Substitutions in a minibinder against a nonstructural protein

Target, a nonstructural protein: MSNKVLVSVYDKVAGLYSPVMTEVNTDSAIRNFKLGAKQNAQISACPQDYELHLICSMDDETGLVFRSTEEQSAPICLFKAVDLFSAE

Starting binder: MSARARRLNRLIYEKFRRSARSLRRAVERGEISEEEGRALLFNMAFDWLFARRAVREADEAEQ

Computed backbone of the complex, before any changes:
């Protein structure tokens, strides 16, 4: 059974998370992050500052909120905006 | 943090909230696809972060 994921964009310079967004899975979250980032010129200017983080998951049937492992104590970086641009 | 910066941060949050509600309604009415709506929401999240960073930088420069 697929779970929902709660994700947020992290600004490494400001130390801030964007408002939380819900996606059907991590692949969907990454895809939509990429699409949004490609449409945003300011991301292209400073891609090294922004990451997509997995905050937590939720079981669609029970509503239980969990992390990917019992040891996870912090959000996990799913994708870095810098990786949208192959040249460094 | 200055009172002006706090006020600006509140306005940024309220703008995001209104825009997100409008986007959700557009998806529900079929005016845009679910996929288009999700991509636009991420774009709005980026714009929110840009606005918050700008307020923080201006506030720090004044202190």

Every structure and binding outcome described here was predicted by computation, and none was measured.

Mutant 1. N43K/L49D replaced binder Asn43, which hydrogen-bonded to the backbone of target Gly36, and binder Leu49, which sat among target Val9, Asp11, Leu16, Ser18 and Tyr50. In the prediction, the pair seemed to hurt binding severely, and the starting design remained the running best. No reliable complex emerged. An aspartate in a largely nonpolar site, beside target Asp11, was a likely cause, although the lysine may have contributed.

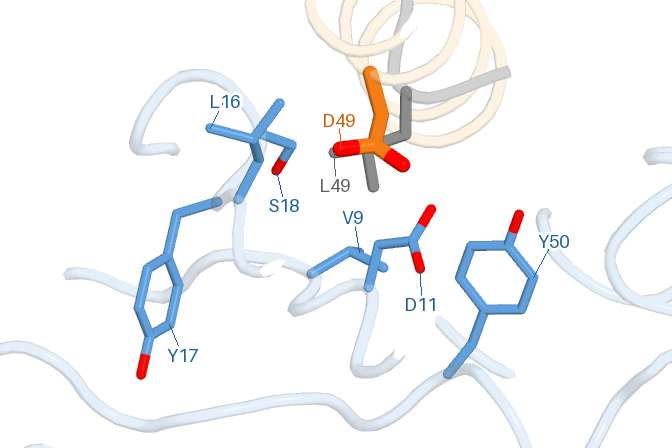
L49D, with the old side chain in gray, the new one in orange, and target residues including Val9, Asp11 and Tyr50 in blue. Only one of the repeated predictions is pictured each time, with dashes for its possible hydrogen bonds; the text counts only contacts that most of the models share.

Mutant 2. F42T/R53K changed binder Phe42, which contacted target Val7, Val9, Met21, Asn32, Phe33 and Leu52. It also changed binder Arg53, which formed salt bridges with target Asp11 and Asp49, touched Val13 and hydrogen-bonded to Tyr50. The computed result was a large regression from the running best. The binder could not be placed with confidence. Threonine probably left the phenylalanine's pocket underfilled, but the two effects could not be separated.

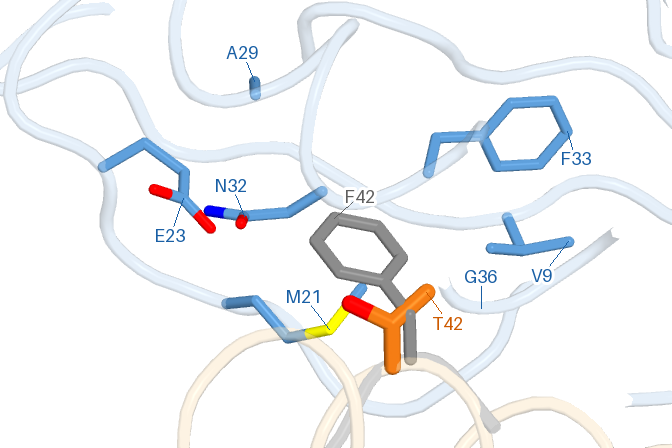
F42T among target residues including Val9, Met21, Asn32 and Phe33.

Mutant 3. F46K replaced binder Phe46, whose ring lay against target Val9, Phe33, Gly36, Ala37, Asn40 and Ile43. Per the model, it probably lowered affinity sharply. No dependable binding position was found, presumably because this mostly hydrophobic pocket offered nothing to offset the cost of burying a charge.

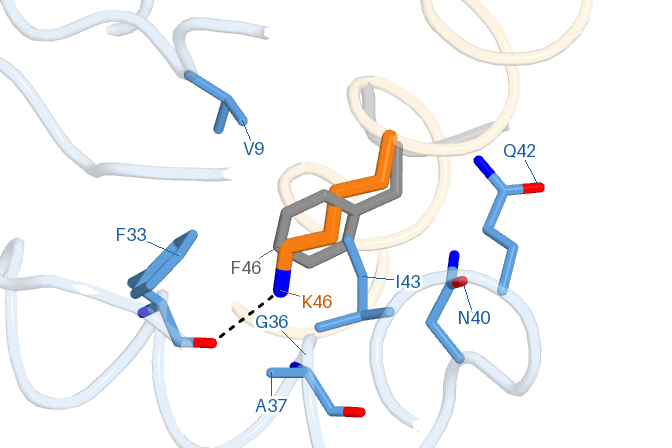
F46K with nearby target residues including Val9, Phe33, Ala37 and Ile43.

Mutant 4. A39G/L41V trimmed binder Ala39 and Leu41, which touched target Leu35 and Met21, respectively. The predicted outcome for binding was essentially no change, and neither substitution was kept. Binder Gly39 only grazed target Asn32, Leu35 and Gly36, while the valine still reached Met21. The atoms removed apparently contributed little.

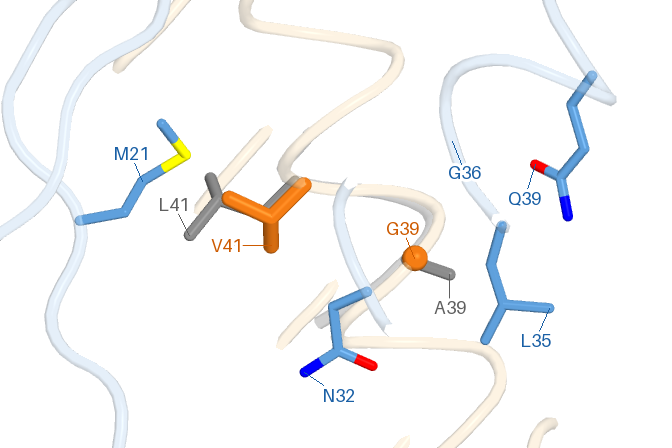
A39G/L41V beside target Met21, Asn32, Leu35, Gly36 and Gln39.

Mutant 5. L49F put an aromatic ring in place of binder Leu49, in the site lined by target Val9, Leu16 and Tyr50. This weakened predicted affinity greatly and left the bound arrangement uncertain. Since phenylalanine is also hydrophobic, the result suggested that the site depended on leucine's size and branched shape.

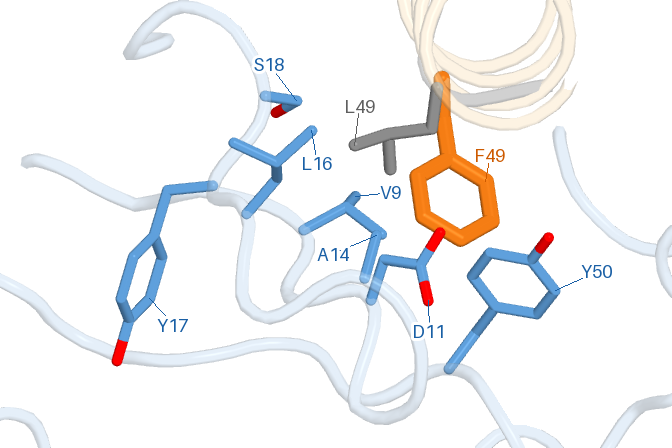
L49F laid onto the earlier design's pose, near target Val9, Asp11, Leu16 and Tyr50.

Mutant 6. R52L replaced binder Arg52, which rested against target Leu16. The mutant's affinity was estimated to be lower than that of the running best. Leucine kept that contact, while binder Phe50 lost touch with target Asn40. Arginine's reach or charge may have mattered, but the contacts did not clearly explain the decline.

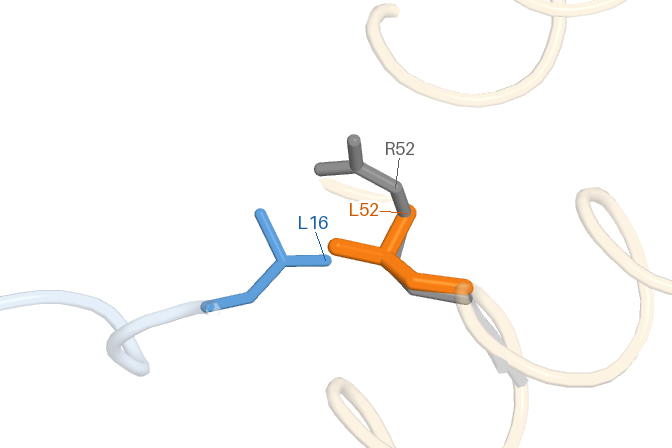
R52L next to target Leu16.

Mutant 7. A45Q/R53E changed binder Ala45, which touched target Met21, and binder Arg53, the partner of target Asp11 and Asp49. As modelled, the pair seemed to hurt binding badly. No convincing complex formed. Glutamate would be expected to repel both aspartates, and glutamine may have been crowded in the alanine's place, so either could have been responsible.

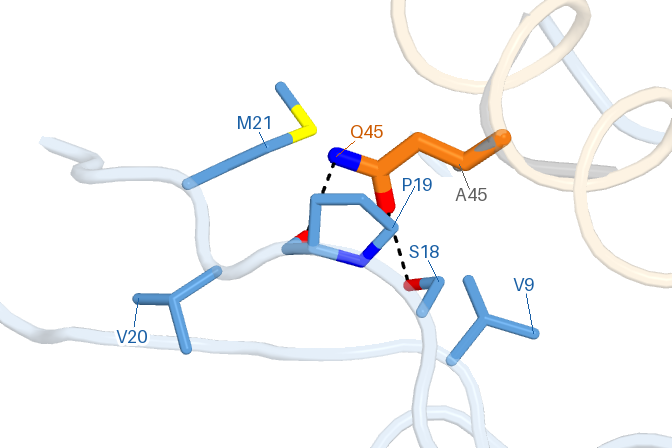
A45Q with target Val9, Ser18, Pro19, Val20 and Met21.

Mutant 8. R56V replaced binder Arg56, which lay against target Ala14 and hydrogen-bonded to its backbone. The prediction showed no real change from the running best, which was retained. Valine merely brushed target Leu16, and binder Arg53 picked up a contact with target Ala14, perhaps offsetting the lost interactions.

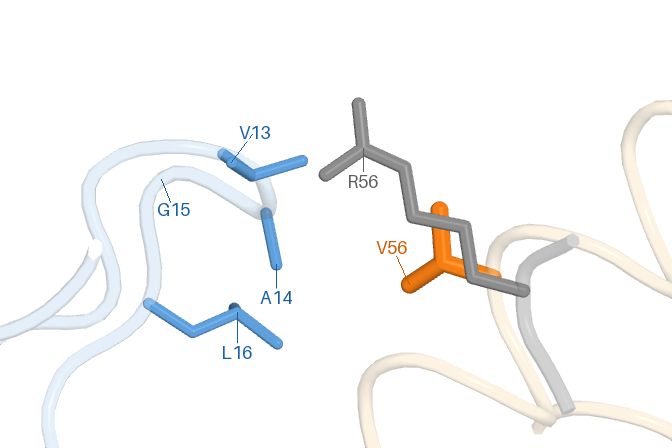
R56V beside target Val13, Ala14, Gly15 and Leu16.

Mutant 9. A39V enlarged binder Ala39, which touched Leu35 on a target helix. According to the model, it probably boosted affinity, and the mutant became the running best. Valine contacted target Asn32 as well as Leu35, although binder Asp47 lost its hydrogen bond to target Asn40. The branched side chain plausibly covered helix surface that neither alanine nor glycine could fill.

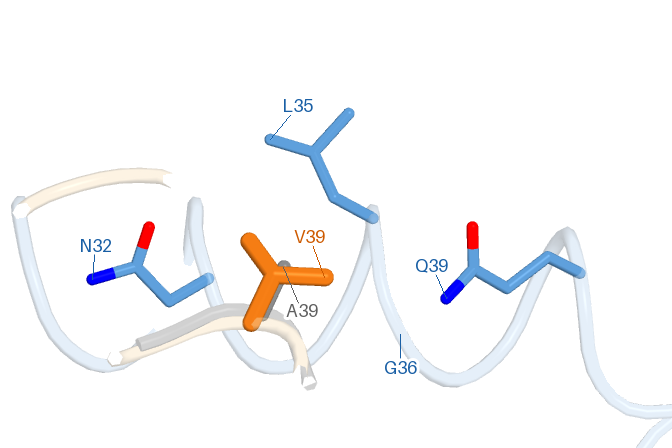
A39V facing target Asn32, Leu35, Gly36 and Gln39.

Mutant 10. R53P replaced binder Arg53, with its salt bridges to target Asp11 and Asp49 and its hydrogen bond to Tyr50. The computed outcome for binding was a steep decline. The binder had no trustworthy placement. Proline could not supply those interactions and also tends to disrupt helices, so the loss could not be assigned to charge alone.

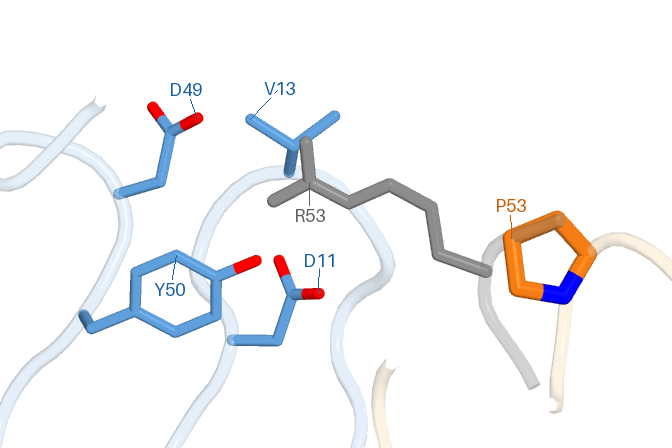
R53P with target Asp11, Val13, Asp49 and Tyr50.

Mutant 11. F46W enlarged binder Phe46, in the pocket bounded by target Val9, Phe33, Gly36, Ala37, Asn40 and Ile43. Modelled affinity weakened greatly. Tryptophan kept most of those contacts, exchanging target Asn40 for Tyr50. Elsewhere, binder Arg38 lost its hydrogen bond to the target Thr22 backbone, and binder Arg56 lost its packing against target Ala14. Losses at such distant points suggested that the larger ring had shifted the whole binding helix.

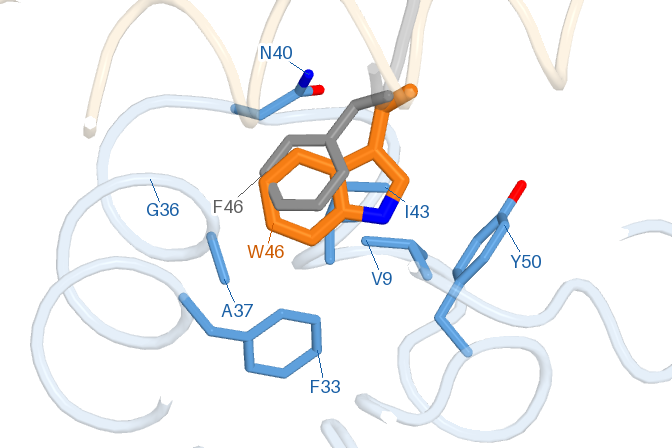
F46W among target residues including Phe33, Asn40, Ile43 and Tyr50.

Mutant 12. R38S/W48Y replaced binder Arg38, which hydrogen-bonded to the target Thr22 backbone and touched Asn32, and binder Trp48, which covered target Ser18 and Pro19. Affinity was estimated to be higher than that of the running best, and both substitutions were carried forward with A39V. Serine hydrogen-bonded to target Glu23 and Asn32, tyrosine preserved the tryptophan's contacts, and binder Tyr13 now reached target Pro19. The gain could have come from the new hydrogen bonds, a closer fit around that proline, or both.

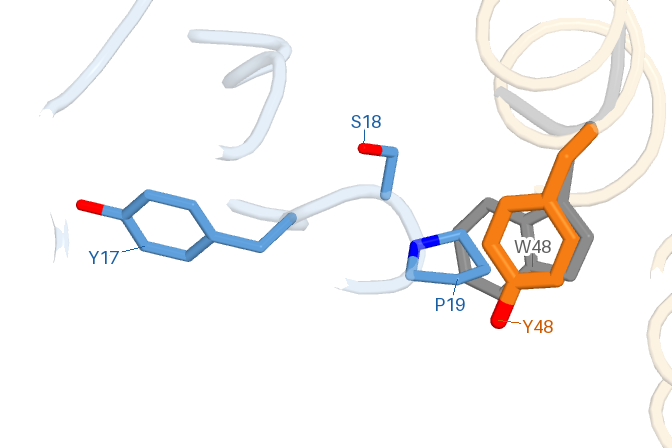
W48Y beside target Tyr17, Ser18 and Pro19.

Mutant 13. S38D/N43S changed binder Ser38, the partner of target Glu23 and Asn32, and binder Asn43, which now touched target Gly36 and hydrogen-bonded to Asn40. In the calculation, the pair seemed to hurt binding. Aspartate stayed against target Asn32 but lost the hydrogen bonds and brought its negative charge close to Glu23. Binder Ser43 scarcely reached target Gly36 and Asn40. Repulsion and lost hydrogen bonding were both plausible causes.

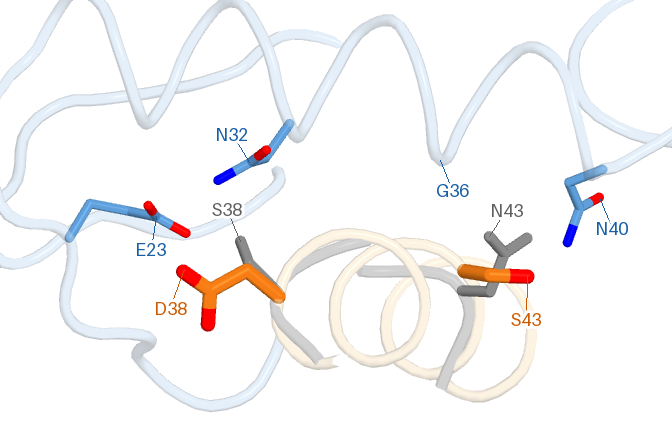
S38D/N43S with target Glu23, Asn32, Gly36 and Asn40.

Mutant 14. E35D/F50A shortened binder Glu35, which formed a salt bridge with target Arg31, and binder Phe50, which lay across target Asn40, Gln42, Ile43 and Tyr50. The modelled result was about level with the running best, and the pair was not adopted. Aspartate only skimmed target Ser28, Arg31 and Asn32, and alanine retained just Gln42. Neither the salt bridge nor the ring appeared essential.

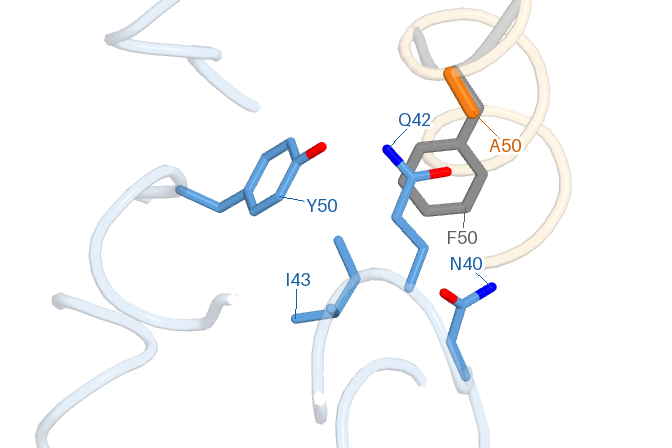
F50A near target Asn40, Gln42, Ile43 and Tyr50.

Mutant 15. F50I gave a branched aliphatic side chain to binder position 50, where phenylalanine met target Asn40, Gln42, Ile43 and Tyr50. Per the model, it probably did not alter affinity, and the running best stood. Isoleucine contacted only target Gln42, again suggesting that the ring's wider coverage added little.

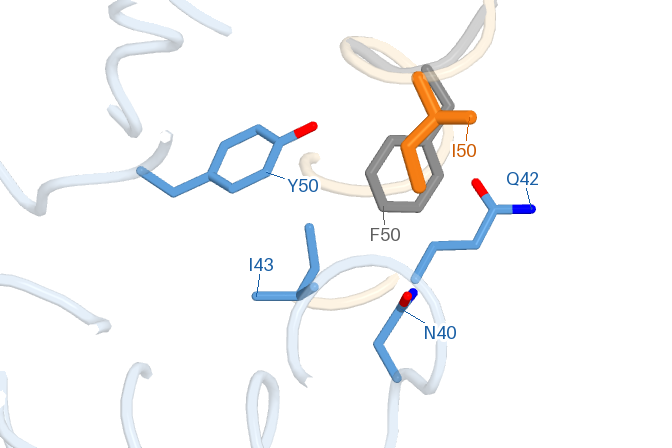
F50I near target Asn40, Gln42, Ile43 and Tyr50.

Mutant 16. L41V/A45G reduced binder Leu41 and Ala45, both in contact with Met21 on a target strand. The expected outcome for binding was little or no change, so the running best was kept. Valine maintained the contact, while glycine made only glancing contact with target Ser18 and Met21. This patch seemed to tolerate smaller residues.

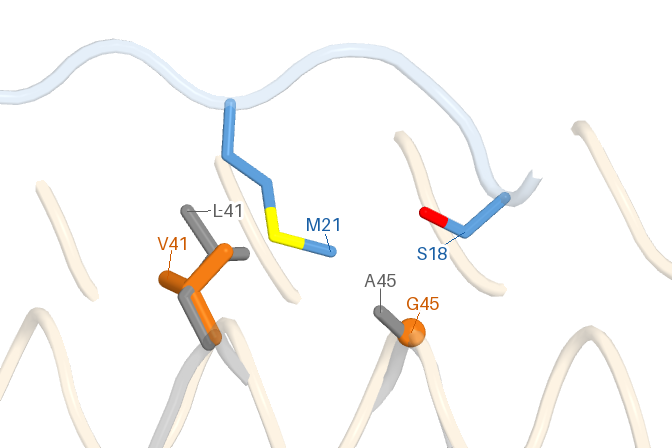
L41V/A45G beside target Ser18 and Met21.

Mutant 17. R56K replaced binder Arg56, which touched Ala14 in a target loop and hydrogen-bonded to its backbone. Predicted affinity improved, and the substitution joined the running best. Lysine kept the hydrogen bond without the packing, while binder Leu49 gained contact with target Tyr17 and binder Arg53 with target Ala14. The slimmer side chain may have let the helix settle closer while preserving a bond that valine could not make.

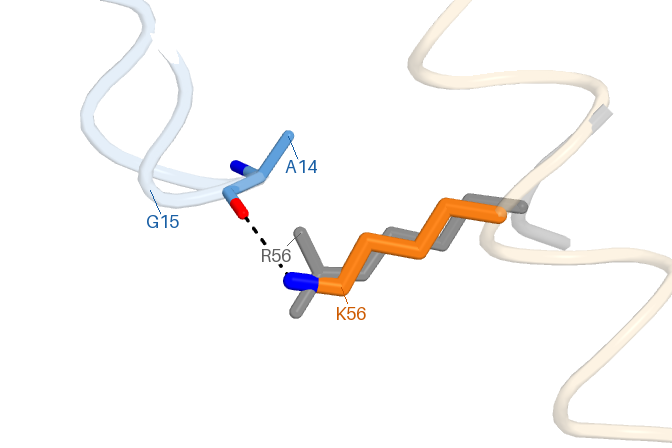
R56K next to target Ala14 and Gly15.

Mutant 18. F50I was made again, now alongside Lys56, with binder Phe50 still spanning target Asn40, Gln42, Ile43 and Tyr50. The mutant's affinity was estimated to be close to that of the running best, and phenylalanine stayed. Isoleucine once more touched only target Gln42, so the position appeared permissive in this background too.

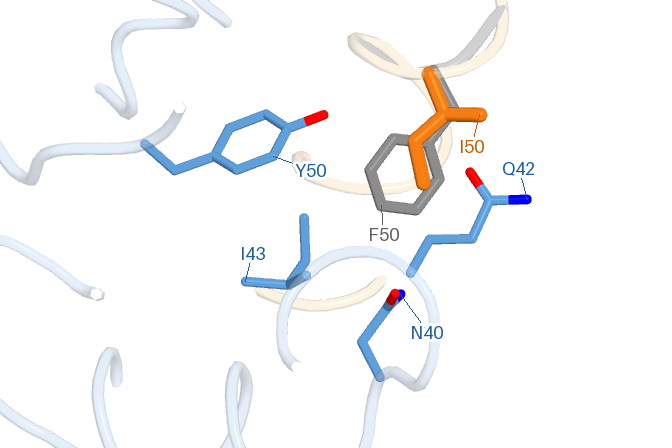
F50I with target Asn40, Gln42, Ile43 and Tyr50.

Mutant 19. L41K/L49Y replaced binder Leu41, which touched target Met21, and binder Leu49, now surrounded by target Val9, Asp11, Leu16, Tyr17, Ser18 and Tyr50. In the prediction, the pair seemed to hurt binding severely. No reliable bound structure was obtained. Crowding by tyrosine would agree with the result for L49F, although the lysine could also have done harm.

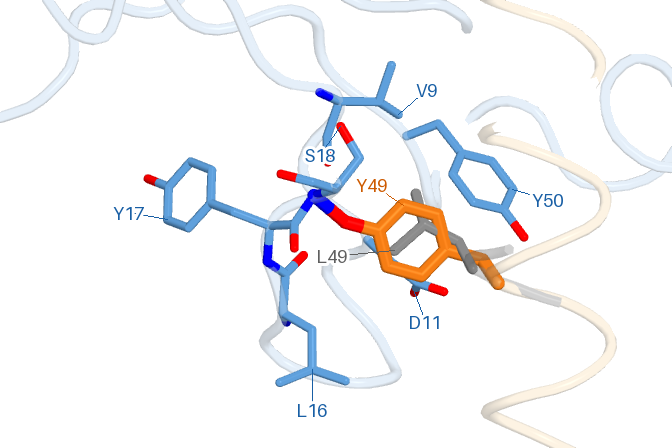
L49Y among target Val9, Asp11, Leu16, Tyr17, Ser18 and Tyr50.

The best design overall was mutant 17, which carried R38S/A39V/W48Y/R56K. It was predicted to bind far better than the starting design, and its interface was modelled with confidence.

Final binder: MSARARRLNRLIYEKFRRSARSLRRAVERGEISEEEGSVLLFNMAFDYLFARRAVKEADEAEQ

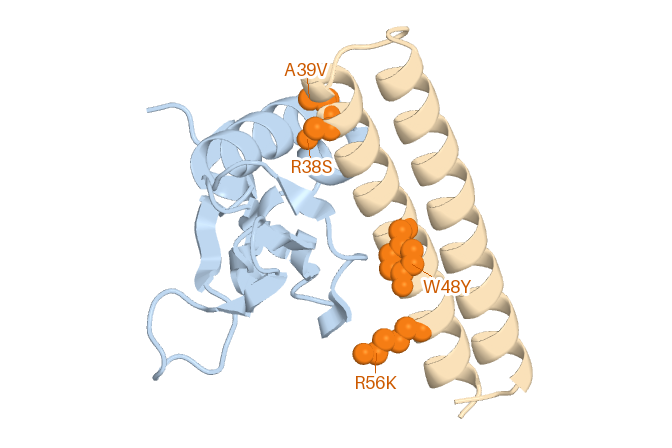
The whole final complex, with the target in pale blue, the binder in pale orange and the side chains of R38S/A39V/W48Y/R56K as orange spheres.

The predictions favored an interface carried by the binder's second helix, with Phe42, Phe46 and Leu49 filling the hydrophobic surface around target Val9. Fit appeared to matter as well as hydrophobicity: lysine or tryptophan at binder position 46 and phenylalanine at 49 each caused a large predicted loss alone. Beside this core, binder Arg53 suited target Asp11 and Asp49. Every mutant that altered binder Phe42 or Arg53 fared far worse, although that evidence came only from paired substitutions and a proline.

Around the core, the predictions favored a small branched hydrophobe, valine, at binder position 39, arginine over leucine at 52, and lysine at 56 to hydrogen-bond with the target backbone. Serine at 38 and tyrosine at 48 were favored as a pair, while binder positions 35, 41, 45 and 50 tolerated smaller residues. The changes to avoid were charge or extra bulk in the hydrophobic core, proline at 53 and, less certainly, acidic side chains facing target Asp11, Glu23 or Asp49.